# Shaping a minibinder against a sugar transporter ATPase

The target is a sugar ABC transporter ATPase from Enterocloster clostridioformis, or possibly one domain of it.

Target sequence: MIDRIIIGENRKAGREITRSQAEPGGRAVLLSVREVRARELRDVSFHVCPGEVVGFIHPEDTYCREIVRLLSGELKVESGSAWLAGRQVELAGGRKNMVRRGFGYIEDYKKSLFPKLDVAENLTIAGLEYFAPGVGVRKKLEQAVACDYLTLLDIREEDLKRPIETLSHRCQLNVALYKWIIAKARLIVIDNLFSGTDILMRNSVREFLEFAKSRGIGVVYCSPNERELASVCDRLYELAEGKVSCR

Starting binder, 69 residues: MSEKLKSMDDVEDAIIKFYREEKKKGNYDEDEIAEKFEKRYGESLKELFGGSQSDLYFQFLVNIIRRLQ

The target's site spans helices bearing R95, K96, V99, R100 and R138, and loops that include L113 to L117 and L128 to G134. All structures and binding outcomes here are computed predictions, and none comes from an assay.

Replacements are always in the binder, and the residues they touch are the target's. Each candidate is built on the current lead, initially the starting binder, and compared with it.

## The binder's second and third helices

Problem: The starting binder has no dependable pose, so its contacts are unknown. What does E30→W in helix 2 do, combined with F58→I/Q59→N in helix 3?

Solution: The predicted effect is negative, and the lead stays. The pose remains uncertain, so contacts offer no explanation.

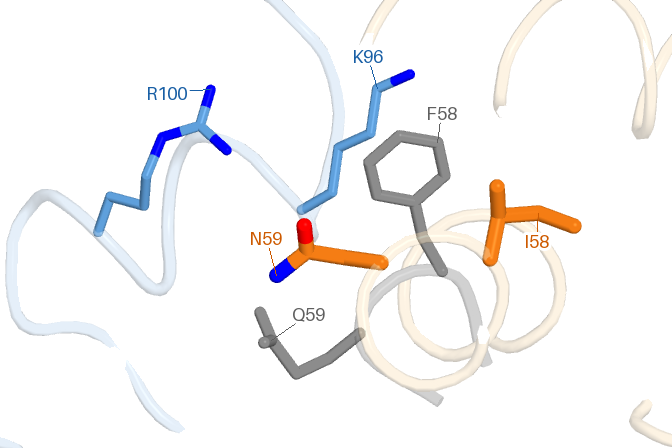
F58→I/Q59→N near target K96 and R100, with the old binder overlaid on the new pose; old side chains are gray, new ones orange and target residues blue. Dashes in these pictures mark polar contacts in a single prediction; the text counts only contacts that most of the models share.

Problem: I64→V/R66→Y shortens one helix 3 side chain and swaps a charge for a ring. How does it fare?

Solution: Predicted affinity is lower, again without a reliable pose to interpret. Neither replacement is kept.

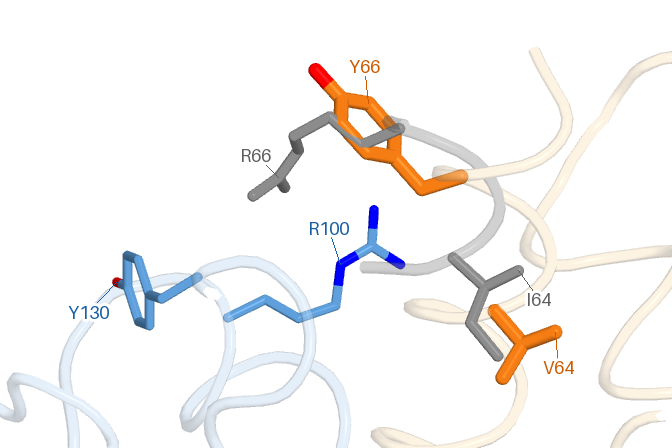
I64→V/R66→Y near target R100 and Y130.

Problem: What follows from L56→F, which makes a helix 3 leucine aromatic?

Solution: The modelled interaction gets weaker and the candidate is dropped. Neither side chain can be placed with confidence.

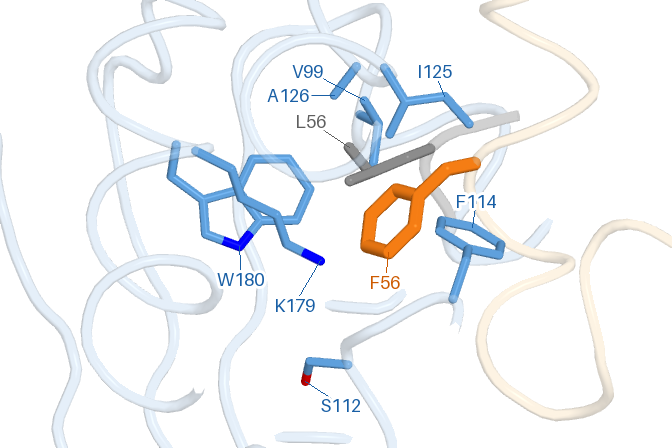
L56→F with target F114, I125, A126 and W180.

Problem: V62→W adds considerable bulk to the same helix. What happens?

Solution: The predicted effect is negative, for reasons the unsettled pose cannot reveal. V62 stays.

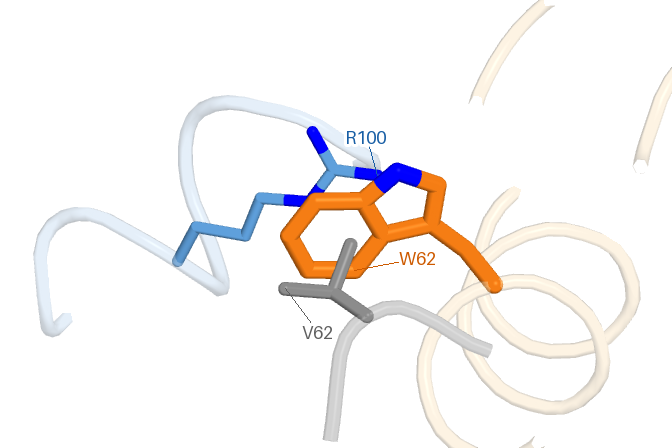
V62→W beside target R100.

## The loop and the helices on either side

Problem: S52→G/Q53→P changes two polar residues in the loop before helix 3, neither with known partners. How does the model respond?

Solution: The modelled interface improves, and this becomes the current lead. A defined pose appears, with P53 against target S112 and F114, and G52 grazing K111, L113, F114 and P115. Glycine permits unusual backbone angles while proline restricts them, so together they may shape a turn that fits the target's loop.

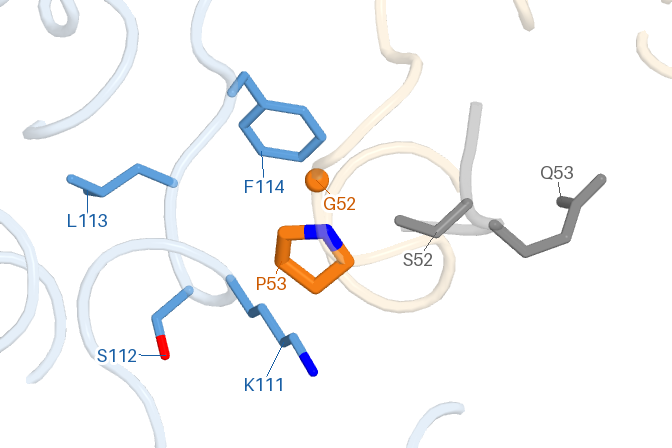
S52→G/Q53→P at target K111 to F114, with the old binder overlaid on the new pose.

Problem: Binder F49 rests on target F114 and L117, and P53 on S112 and F114. What does F49→W/P53→V do?

Solution: Predicted affinity is far lower, and the pair is discarded. The pose becomes uncertain again. The larger ring may crowd the patch, or valine may fail to hold the turn.

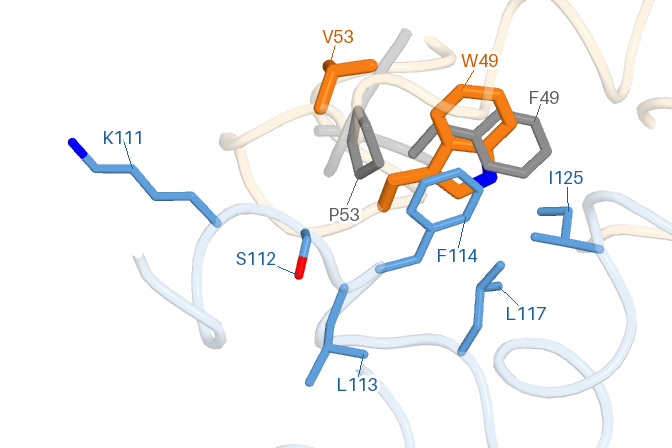
F49→W/P53→V with target S112, F114 and L117.

Problem: Q59 in helix 3 hydrogen-bonds to the backbone of target A126. What is the effect of Q59→L?

Solution: The modelled interaction gets stronger, and L59 is carried forward. It lies against target K96, V99 and R100. Binder N63 also reaches L128, while L56 leaves K179. Lysine and arginine have long hydrocarbon stems, and covering these and the valine probably outweighs the lost hydrogen bond.

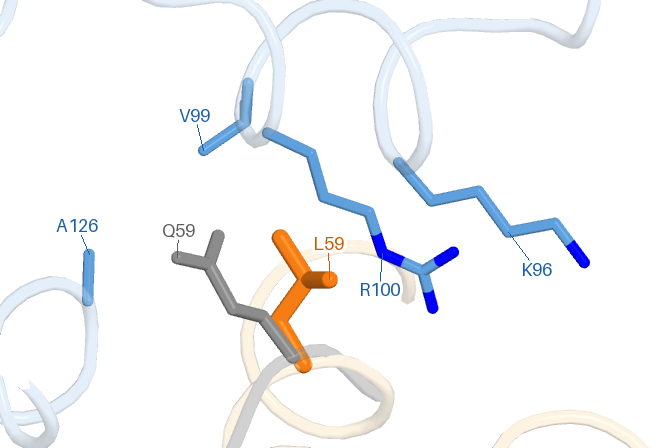
Q59→L among target K96, V99, R100 and A126.

Problem: Binder E35 forms a salt bridge with target K96, and L68 touches V135. How does E35→D/L68→W compare?

Solution: Predicted affinity is about the same, so the lead stands. The shorter D35 has no consistent partner, while W68 still meets V135. Either both changes matter little or they offset each other.

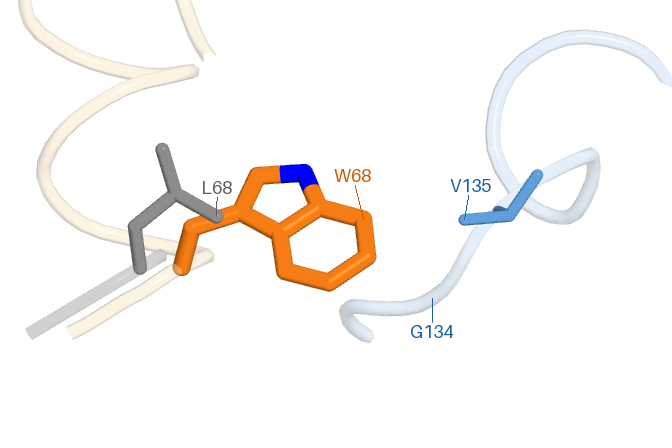
L68→W beside target G134 and V135.

Problem: D55 in helix 3 lies against target R95 and K96. What comes of lengthening it with D55→E?

Solution: The predicted effect is positive, and E55 joins the lead. Its partners are unchanged, so the reason is uncertain. Glutamate suits a helix better than aspartate, and its reach may fit these basic side chains better.

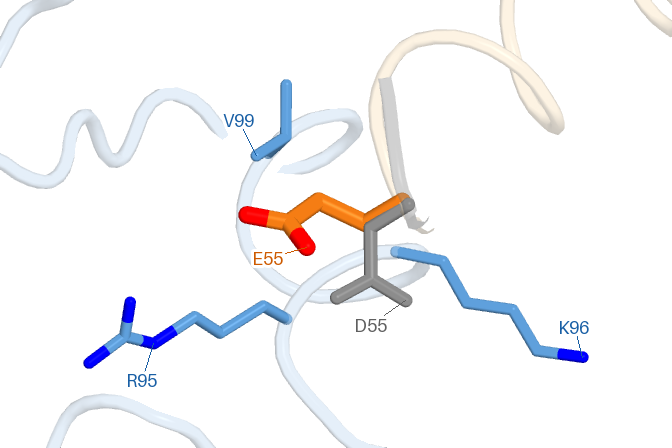
D55→E with target R95, K96 and V99.

## The first helix and the wider contact surface

Problem: Binder D13 and E32 have no regular target partners, and V62 only brushes R100. What does D13→E/E32→K/V62→A do?

Solution: Predicted affinity is higher, and all three are kept. Their own contacts hardly change, though binder M8 gains target R138 and R67 loses its packing and backbone hydrogen bond with E129. The contacts do not explain the gain, though glutamate and alanine may steady their helices.

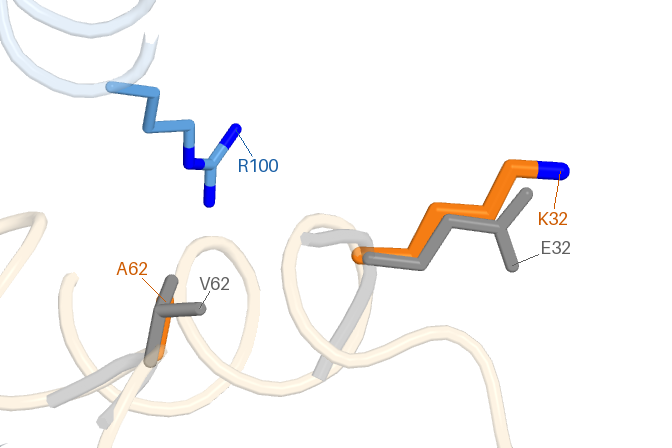
E32→K/V62→A with target R100.

Problem: Binder L48 sits on target L117, and Y57 on F114. What follows from L48→I/Y57→L?

Solution: The modelled interface improves, making this the current lead. I48 only skims K116 and L117, while L57 retains F114. In helix 1, D9 meets target V135, despite nearing the like-charged E121, and E12 hydrogen-bonds to the G134 backbone. Binder I16 and L68 leave V135, and R67 loses its hydrogen bond to the A132 backbone. The pair may let the whole binder settle differently.

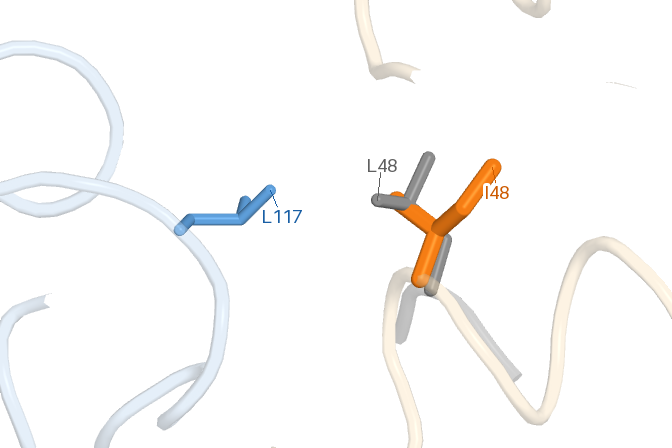
L48→I beside target L117.

Problem: Binder E12 touches target G134 and V135, hydrogen-bonds to the G134 backbone and forms a salt bridge with R138. D31 pairs with R100, and L57 touches F114. How does E12→Q/D31→S/L57→Y fare?

Solution: The modelled interaction gets much weaker, and the lead holds. Q12 hydrogen-bonds to R138 and the V135 backbone, S31 has no lasting partner, and Y57 keeps F114. Losing both salt bridges is a plausible cause, although the tyrosine may contribute.

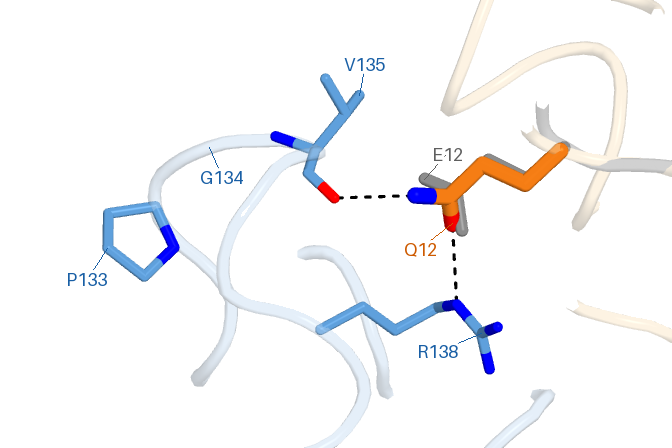
E12→Q with target G134, V135 and R138.

Problem: Binder L59 covers target K96, V99 and R100, while L68 now touches P133. What does L59→W/L68→I do?

Solution: The modelled interface deteriorates, so both leucines stay. W59 keeps V99 and R100 but trades K96 for A126, and I68 loses steady contact. Binder D9 leaves V135 and E12 loses its hydrogen bond to G134, suggesting that the bulky ring may shift the binder, though I68 could share the blame.

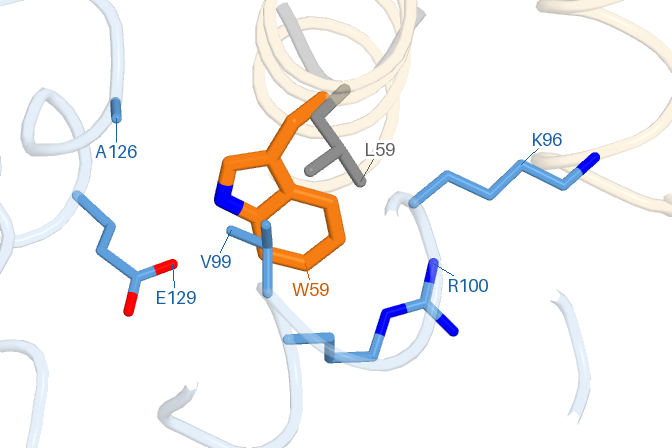
L59→W among target K96, V99, R100 and A126.

## The loop facing target F114

Problem: Binder P53 nestles against target S112, L113 and F114, and L57 also meets F114. What is the result of P53→E/L57→Y?

Solution: The predicted effect is strongly negative, and neither is adopted. Y57 keeps F114, but E53 finds no stable partner. Binder L56 leaves A126, L59 leaves K96, and R66 approaches the like-charged R100. A flexible, charged residue probably suits this turn poorly, but the tyrosine's share is unknown.

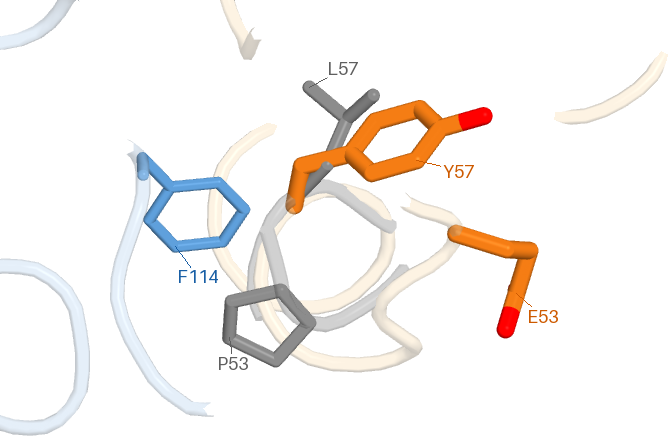
P53→E/L57→Y at target F114, with the old binder overlaid on the new pose.

Problem: Binder E13 now touches target V135, and P53 spans S112 to F114. How does E13→M/P53→N compare?

Solution: Predicted affinity falls sharply, leaving the lead in place. M13 keeps V135, while N53 retains only F114. Every candidate that removes P53 fares far worse, which points to its rigid ring, although each carries a second replacement.

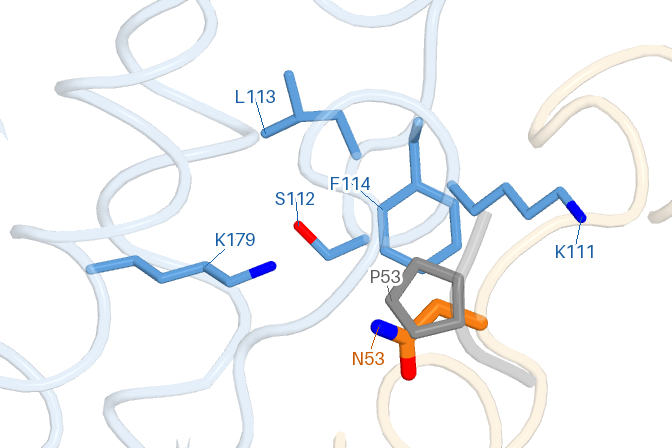
P53→N with target S112, L113 and F114.

## What the target's surface asks for

The best design carries D13→E/E32→K/L48→I/S52→G/Q53→P/D55→E/Y57→L/Q59→L/V62→A. It has a confidently modelled interface and far higher predicted affinity than the start.

Final sequence: MSEKLKSMDDVEEAIIKFYREEKKKGNYDEDKIAEKFEKRYGESLKEIFGGGPSELLFLFLANIIRRLQ

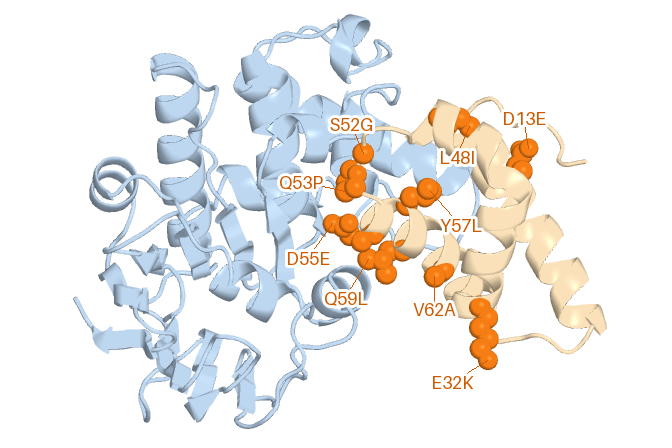
The final complex, with the target pale blue, the binder pale orange and side chains that differ from the start as orange spheres.

The predictions favor a hydrophobic centre around target F114, supplied by binder F49, L56, L57 and the G52–P53 turn. Binder F60 extends it to target I125 and L128, and M8 to L117 and I125. At binder position 59 they favor leucine over glutamine, covering target V99 and the stems of K96 and R100.

Around this centre, the models favor acids facing the target's basic residues: binder D9 and E12 at R138, D31 at R100, and E35 and E55 at K96. Binder R67 hydrogen-bonds to the target backbone from E129 to F131. Of these polar positions, only 55 is tested alone.

The predictions argue against replacing binder P53 and, less directly, against neutralizing E12 and D31 together. They also discourage tryptophan at 49 or 59 and tyrosine at 57, though each of these is tried only alongside other replacements.